Mutating an antibody against archaeal Rpo5

The binder covers a surface of Rpo5, a subunit of archaeal DNA-directed RNA polymerase, where a helix lies beside a partly hydrophobic sheet and a hairpin turn. Everything said here about structure and binding comes from computation, not measurement.

Target sequence: MPRKFDVLEHELVPKHVLLSKEEANRLLKAMGLKKSELPWIYSTDPVARALKAKPGDVIMIIRQSPTAGESVAFRLVMRG

Starting antibody Fv: VH: QVQLQESGPGLVKPSETLSLTCTVSGFSISSYNLHWVRQAPGKGLEWLGVIRTNGATFYNTPFTSRLTISVDTSKNQFSLKLSSVTAADTAVYYCARLDNNVLYHWGQGTLVTVSS VL: EIVLTQSPDFQSVTPKEKVTITCRASQSVNINLHWYQQKPDQSPKLLIKHALLSASGIPSRFSGSGSGTDFTLTINSLEAEDAATYYCQQSKSGPWTFGQGTKLEIK

Predicted starting complex, target first:
Amino acid sequence: MPRKFDVLEHELVPKHVLLSKEEANRLLKAMGLKKSELPWIYSTDPVARALKAKPGDVIMIIRQSPTAGESVAFRLVMRG
Amino acid sequence: QVQLQESGPGLVKPSETLSLTCTVSGFSISSYNLHWVRQAPGKGLEWLGVIRTNGATFYNTPFTSRLTISVDTSKNQFSLKLSSVTAADTAVYYCARLDNNVLYHWGQGTLVTVSS
Amino acid sequence: EIVLTQSPDFQSVTPKEKVTITCRASQSVNINLHWYQQKPDQSPKLLIKHALLSASGIPSRFSGSGSGTDFTLTINSLEAEDAATYYCQQSKSGPWTFGQGTKLEIK
Repeated sequence: MPRKFDVLEHELVPKHVLLSKEEANRLLKAMGLKKSELPWIYSTDPVARALKAKPGDVIMIIRQSPTAGESVAFRLVMRG
Repeated sequence: QVQLQESGPGLVKPSETLSLTCTVSGFSISSYNLHWVRQAPGKGLEWLGVIRTNGATFYNTPFTSRLTISVDTSKNQFSLKLSSVTAADTAVYYCARLDNNVLYHWGQGTLVTVSS
Repeated sequence: EIVLTQSPDFQSVTPKEKVTITCRASQSVNINLHWYQQKPDQSPKLLIKHALLSASGIPSRFSGSGSGTDFTLTINSLEAEDAATYYCQQSKSGPWTFGQGTKLEIK
């Protein structure tokens, strides 16, 4: 991981947060989602590797809009 | 370590312009969206606005005609100007930066009093 | 603009009790709701982000719950140092807004 240009810290890339098992279960339940319904991200993806995510983990993605609004999405980590 | 510090005059006369500077260290202001929040004495927090990395600004509705947020990347500083102030603008002013899209890093705040 | 209404405005509390503070949004903010603690003469401190995720270094007695329009901050086994004002804040839509605050005092 380059010290100066961390893919996770780049302002134009959405923020990615690796959730614990308990956090993922609680957040998905609060959103009315199941893991089986989530889009995928492979464990070999550079972002997943930077987070040290393993298959079965859930990553939360946070995007900001130009008007300061925020959207949240989730990805299931799959074996790549 | 990430640090933010507000500075500016503590007393401003009505109808004049309130001007504050936030000096930061531990990060480059060109890489993050930068926020101002204020708090009138004994009252709650009020979000004022943001300046984005591309220089675009978005201000809270009551302030769209009076507020300017700007950056000086050479000094690693950003500023707030609020024109035509009244006693209602008396507050502690905070500058803040996001971490994981949440206001995690705050300055200590500076009190500005608007009085004759 | 999304209005956040906290309840109660003020509560006098006893150490070791469970304290619950609510925040109601005028329209759905999904999980884009955050909680801050502010002690006298200090800047706000992030406690809970995205409704239920603890910020770094926050004691486990603080927890958040809810989604959509109804949110709760819970302090299990209150400690004297928890006397402060608590604010919810939404980041779903600009302008960002805060609740009016809930002041907790120790009996």

Binder residues carry H: for the heavy chain or L: for the light, and target residues have no prefix. Numbering is sequential along each chain. Each variant is made from the running best, initially the starting design, and only improvements are carried forward.

Problem: Would L:Ile31Met/L:His50Tyr make the binder better?

Solution: Probably not; it looks worse. In CDR-L1, isoleucine rests against Leu27, Met31 and Val72, whereas methionine reaches Ala30 and Met31. In CDR-L2, tyrosine keeps histidine's hydrogen bond to Glu70 and adds contact with Val72. The originals may fit this patch more snugly, but neither mutation can be blamed separately.

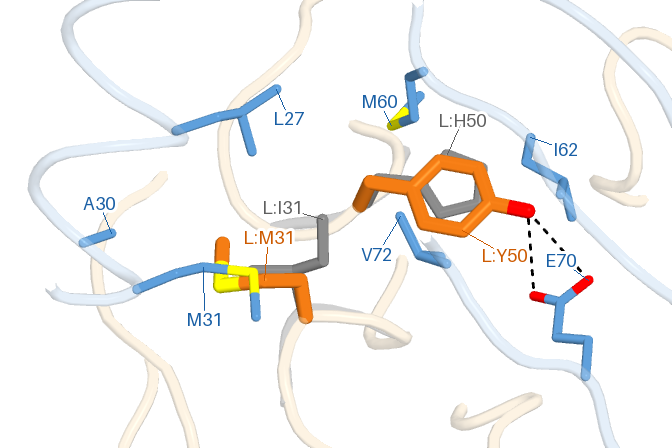
L:Ile31Met/L:His50Tyr near Leu27, Met31, Glu70 and Val72, with old side chains gray, new ones orange and target residues blue. Only one of the repeated predictions is pictured each time, with dashes for its possible hydrogen bonds; only those that persist from model to model count as bonds in the text.

Problem: If H:Arg52Val went into the binder, would the complex be more or less stable?

Solution: Less stable, by prediction. This CDR-H2 arginine hydrogen-bonds to the Ser65 backbone and lies against Pro66. Valine, short and nonpolar, makes no lasting contact, which probably loosens the hold on the hairpin.

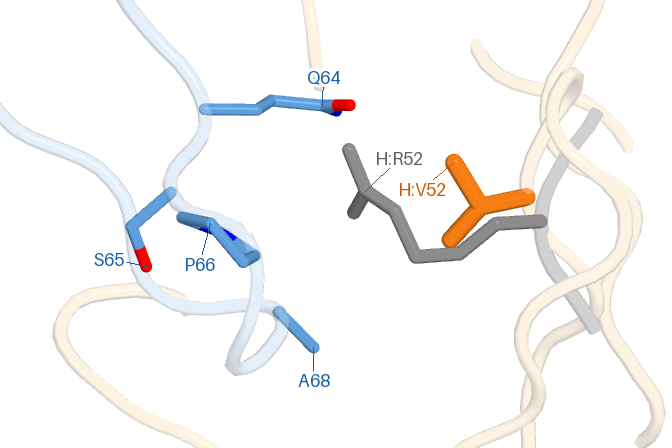
H:Arg52Val beside Gln64, Ser65, Pro66 and Ala68.

Problem: What is the binding consequence of H:Arg52Thr/H:Asn101His?

Solution: Reduced binding is predicted. Threonine also gives up Ser65 and Pro66. In CDR-H3, histidine gains a hydrogen bond to the Ile62 backbone but loses asparagine's contact with Gln64. The valine result makes H:52 a plausible cause, though this pair does not isolate it.

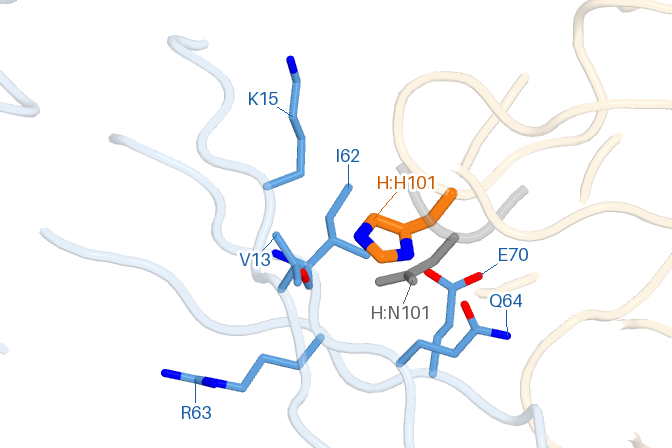
H:Asn101His near Ile62, Arg63 and Gln64.

Problem: Is L:Ser93Asn worse at binding than the running best?

Solution: No, it is predicted to be equivalent. Either residue in this CDR-L3 position only grazes Gly69, so there seems little to gain or lose.

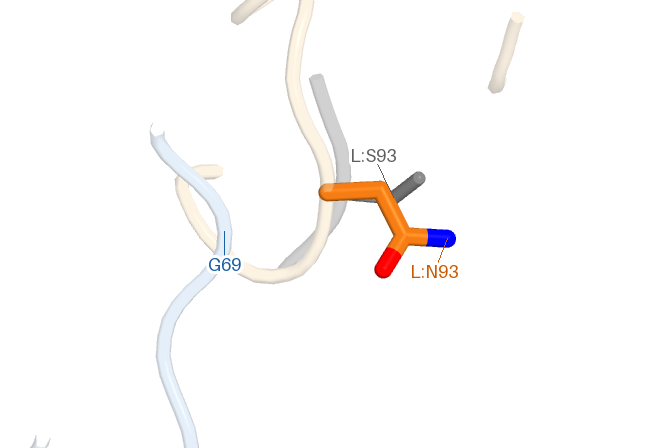
L:Ser93Asn beside Gly69.

Problem: How does L:Gly94Pro affect affinity?

Solution: Computed affinity decreases. Glycine in CDR-L3 skims the hairpin tip, Thr67 to Gly69, while proline presses against Thr67 and Ala68. Despite the closer contact, its rigid ring may deny the loop a shape that glycine allows.

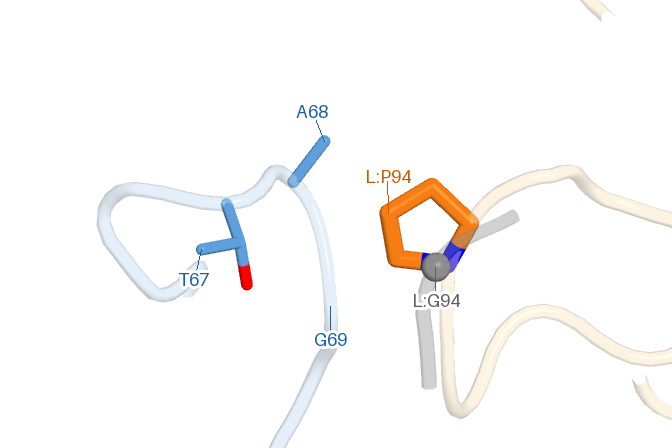
L:Gly94Pro beside Thr67, Ala68 and Gly69.

Problem: What is the expected binding outcome of L:Ser91Lys/L:Gly94Ser?

Solution: Probably unchanged binding. In CDR-L3, lysine keeps the backbone pairing with Glu70 and replaces serine's side-chain hydrogen bond with a salt bridge, while L:Ser94 meets Ala68. However, L:His50 loses its bond to Glu70, so gains and losses may cancel.

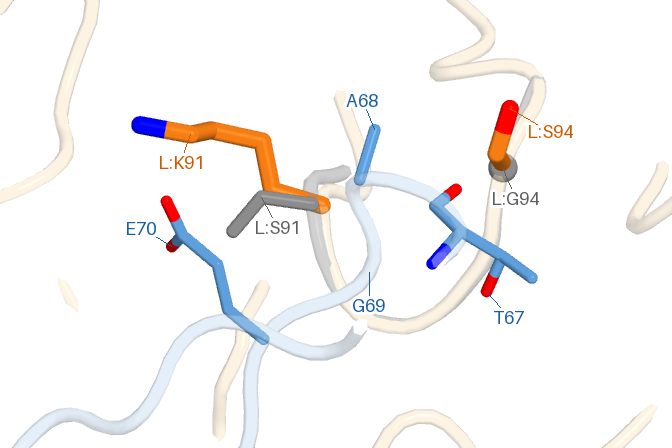
L:Ser91Lys/L:Gly94Ser along Thr67 to Glu70.

Problem: Would L:Leu52Ala make the binder better?

Solution: Probably, yes, and it becomes the running best. This CDR-L2 leucine leans on Arg26 and Leu27 of the helix, and alanine retains only Arg26. L:Ile31 trades Leu27 for Phe74, and the L:Gly64 backbone loses its hydrogen bond to Arg26. The contacts do not clearly explain the gain, though less bulk may let the light chain settle better.

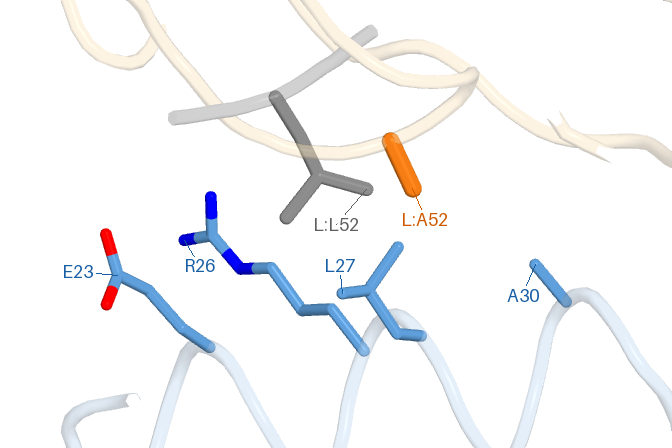
L:Leu52Ala near Glu23, Arg26, Leu27 and Ala30.

Problem: With H:Asn101Gly/L:Lys92Arg, would the complex be more or less stable?

Solution: More stable in the prediction, so both are kept. Asparagine contacts Ile62 and hydrogen-bonds to Gln64, whereas glycine hardly reaches the target. In CDR-L3, arginine preserves lysine's backbone bond to Glu70. No new contact accounts for the improvement, and either mutation could be responsible.

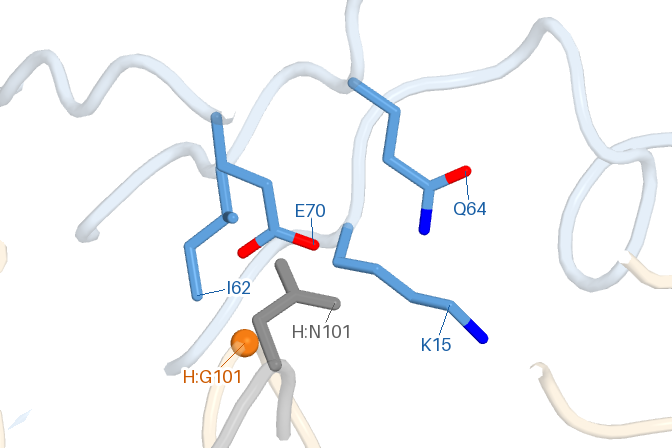
H:Asn101Gly near Ile62, Gln64 and Glu70.

Problem: What does H:Arg52His mean for binding?

Solution: Enhanced binding is predicted, and the mutation is carried forward. In the running best, arginine forms a salt bridge with Glu11 and bonds to the Ser65 backbone. Histidine instead lies against Pro66 and bonds to its backbone, while H:Leu98 gains contact with Gln64. Unlike valine or threonine, the compact polar ring apparently has a reach that suits the turn.

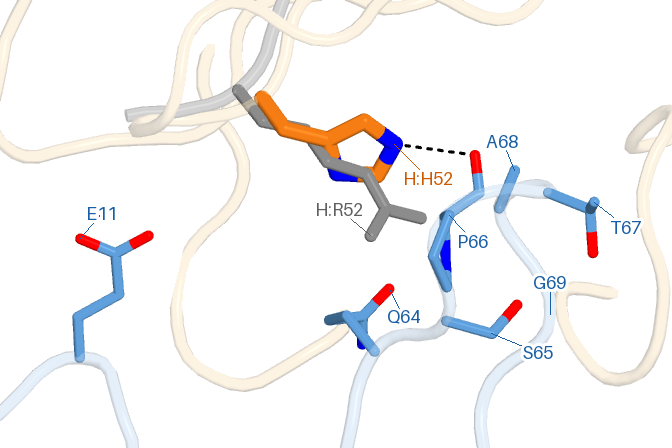
H:Arg52His near Glu11, Ser65 and Pro66.

Problem: Is L:Asn30Asp/L:Trp96Arg worse at binding than the running best?

Solution: No, it is modelled as equivalent. Neither residue at L:30, in CDR-L1, engages the target steadily. In CDR-L3, arginine loses tryptophan's packing against Ala68 but still donates a hydrogen bond to that backbone, which may suffice.

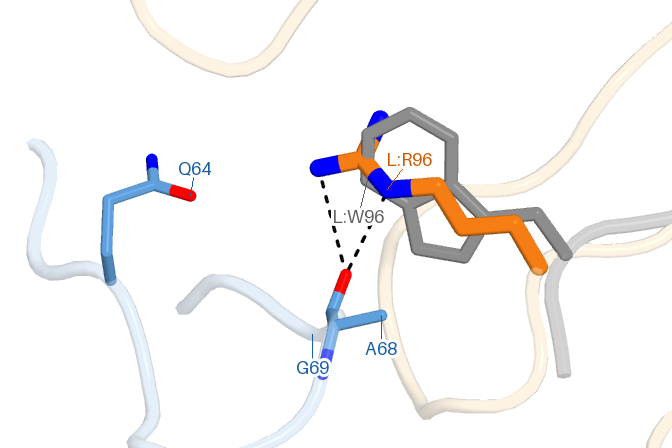
L:Trp96Arg near Gln64, Ala68 and Gly69.

Problem: What effect does L:Trp96Arg alone have on affinity?

Solution: No discernible effect is predicted. Again the bond to Ala68 survives without the ring's packing, although L:Arg92 loses its backbone bond to Glu70. The aromatic ring appears dispensable, but with no gain, tryptophan stays.

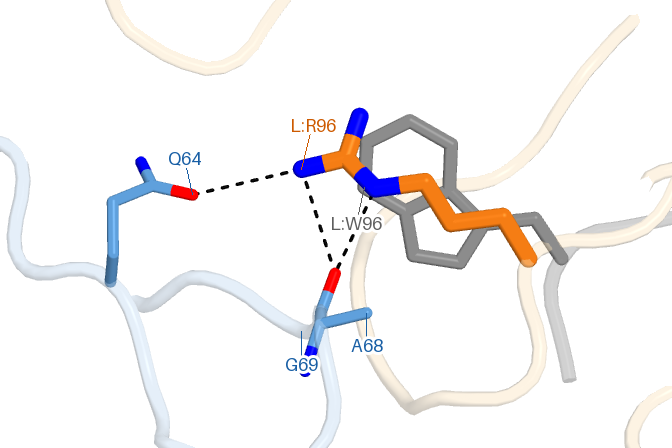
L:Trp96Arg with Gln64, Ala68 and Gly69.

Problem: What binding outcome is expected from L:Gly94Ser alone?

Solution: Probably greatly diminished binding. Serine, like glycine, only brushes the hairpin tip, but H:His52 loses its hold on Pro66 and framework H:Trp47 leaves Ala68. A side chain here may shift how the hairpin sits between the chains. The same mutation is tolerated alongside L:Ser91Lys in the starting design, so its cost seems to depend on context.

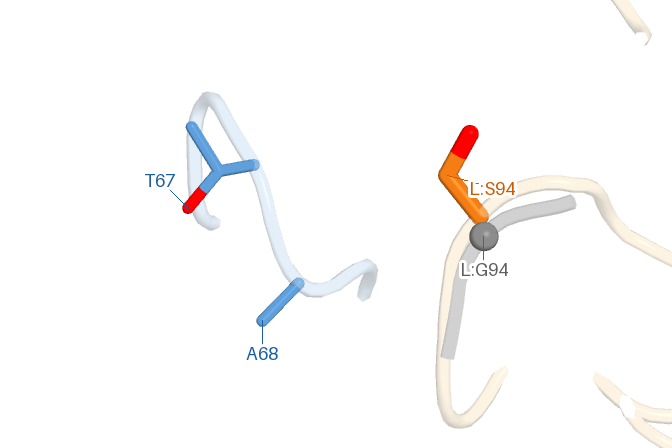
L:Gly94Ser beside Thr67 and Ala68.

Problem: Would H:Asn33Asp/H:Phe58Tyr make the binder better?

Solution: Probably, yes, and both join the running best. In CDR-H1, aspartate stays at the fringe of Gln64, like asparagine. In CDR-H2, tyrosine extends phenylalanine's contact with Thr67 to Ala68. H:His52 gains a bond to the Ser65 backbone and H:Asn54 meets Leu12, suggesting a better seated loop, though the credit belongs to the pair.

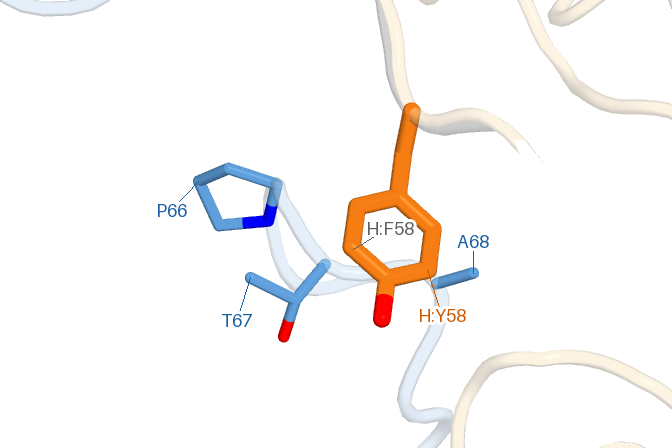
H:Phe58Tyr near Pro66, Thr67 and Ala68, with the old binder laid onto the new pose.

Problem: If H:Leu98Ser went in, would the complex be more or less stable?

Solution: Less stable, as modelled. This CDR-H3 leucine rests on Gln64, which the small, polar serine fails to hold. CDR-H2 also loses contacts with Leu12 and Ala68, and a new backbone bond from H:Gly101 to Glu70 apparently cannot compensate.

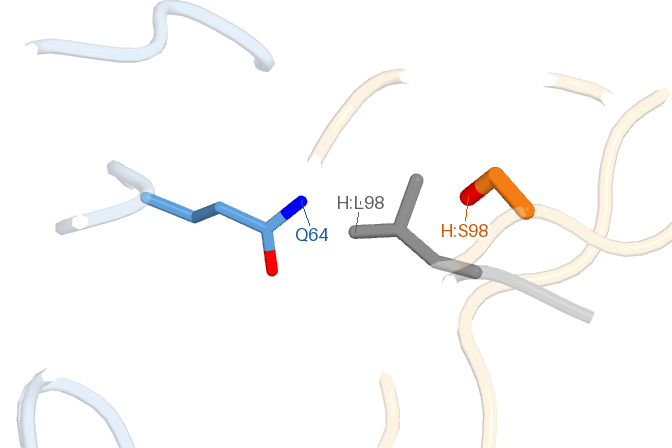
H:Leu98Ser beside Gln64.

Problem: What is the binding consequence of L:Leu53Ile/L:Ser91Asp?

Solution: Reduced binding is expected. In CDR-L2, isoleucine keeps leucine's contacts with Glu23 and Leu27 and adds Arg26. Aspartate replaces serine's side-chain hydrogen bond to Glu70 with a nearby negative charge, and L:Arg92 loses its backbone bond there. Repulsion is the likelier cause, although neither mutation is tested alone.

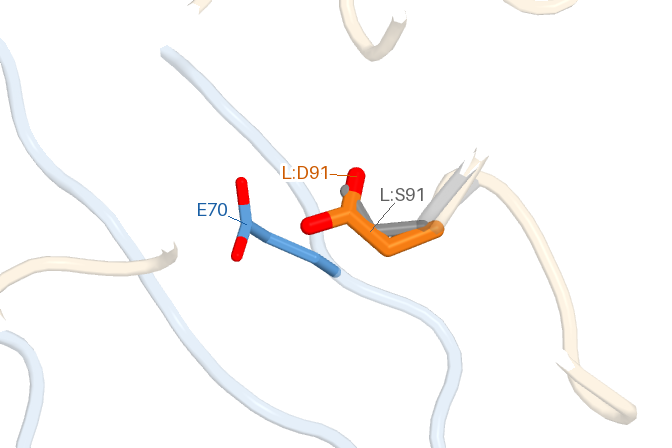
L:Ser91Asp beside Glu70.

Problem: Is H:Asn54Leu worse at binding than the running best?

Solution: Yes, it is predicted to be worse. This CDR-H2 asparagine nestles against His10 and Leu12 and hydrogen-bonds to the His10 backbone. Leucine's side chain cannot form that bond and lies against charged Glu11 instead, probably a poor exchange.

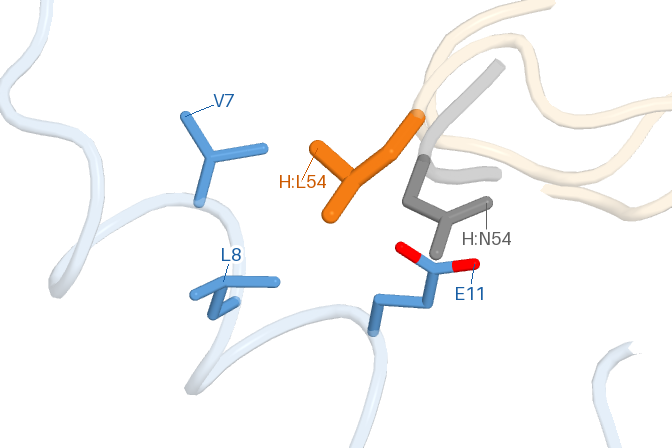
H:Asn54Leu near Val7, Leu8 and Glu11, with the old binder laid onto the new pose.

Problem: How does H:Leu98Ser/L:Trp96Arg affect affinity?

Solution: Predicted affinity decreases. Serine again loses leucine's contact with Gln64. Arginine gives up tryptophan's packing but bonds to Gln64 as well as the Ala68 backbone. The single mutations point to the missing leucine as the cause, and the added bond does not rescue it.

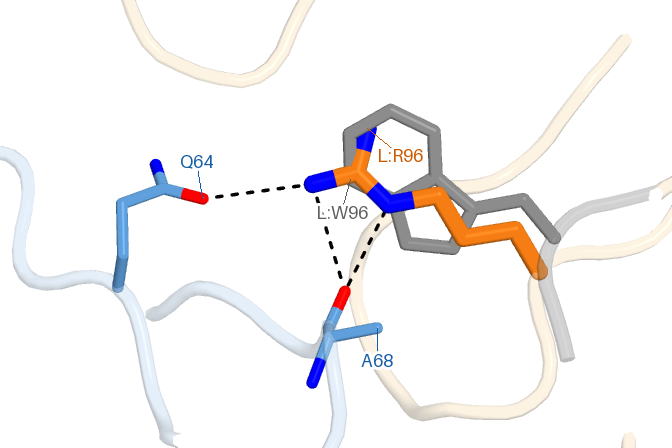
L:Trp96Arg beside Gln64 and Ala68.

Problem: What is the expected binding outcome of H:Ser31Arg?

Solution: Probably unchanged binding. Serine and arginine alike make only glancing contact with Lys15, suggesting that this CDR-H1 position is too peripheral for the added size and charge to matter.

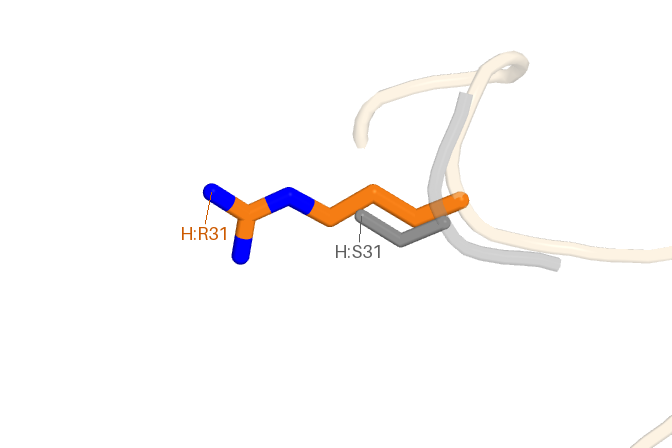
H:Ser31Arg, with no target residue close enough to be drawn.

The overall best design carries H:Asn33Asp/H:Arg52His/H:Phe58Tyr/H:Asn101Gly/L:Leu52Ala/L:Lys92Arg. It is predicted to bind far better than the start, with a confidently modelled interface.

Final sequence: VH: QVQLQESGPGLVKPSETLSLTCTVSGFSISSYDLHWVRQAPGKGLEWLGVIHTNGATYYNTPFTSRLTISVDTSKNQFSLKLSSVTAADTAVYYCARLDNGVLYHWGQGTLVTVSS VL: EIVLTQSPDFQSVTPKEKVTITCRASQSVNINLHWYQQKPDQSPKLLIKHAALSASGIPSRFSGSGSGTDFTLTINSLEAEDAATYYCQQSRSGPWTFGQGTKLEIK

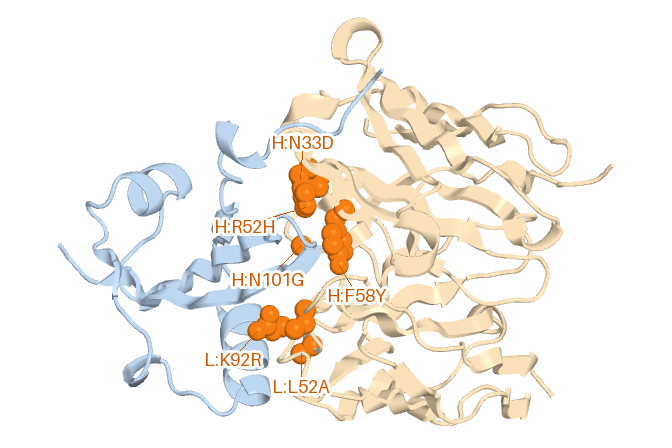
The whole final complex, with the target pale blue, the binder pale orange and side chains that differ from the start as orange spheres.

The predictions favor a binder that grips the hairpin from Gln64 to Glu70, largely through its backbone. Histidine at H:52 bonds to Ser65 and Pro66, a donor such as tryptophan or arginine at L:96 bonds to Ala68, and L:Asn32, L:Ser91 and L:Arg92 hold the Glu70 backbone. L:His50 and L:Ser91 supply hydrogen bonds to its acidic side chain.

Around this core, they favor leucine at H:98 against Gln64, an aromatic ring at H:58 over Thr67 and Ala68, and a polar amide at H:54 for the His10 backbone. Hydrophobic L:Ile31 and L:Leu53 cover the helix, with a small residue preferred at L:52. The mutations at H:33, H:58, H:101 and L:92 are supported only in their pairs.

The predictions argue against short branched residues at H:52, serine at H:98, leucine at H:54, replacing glycine at L:94 and, probably, a negative charge at L:91 beside Glu70.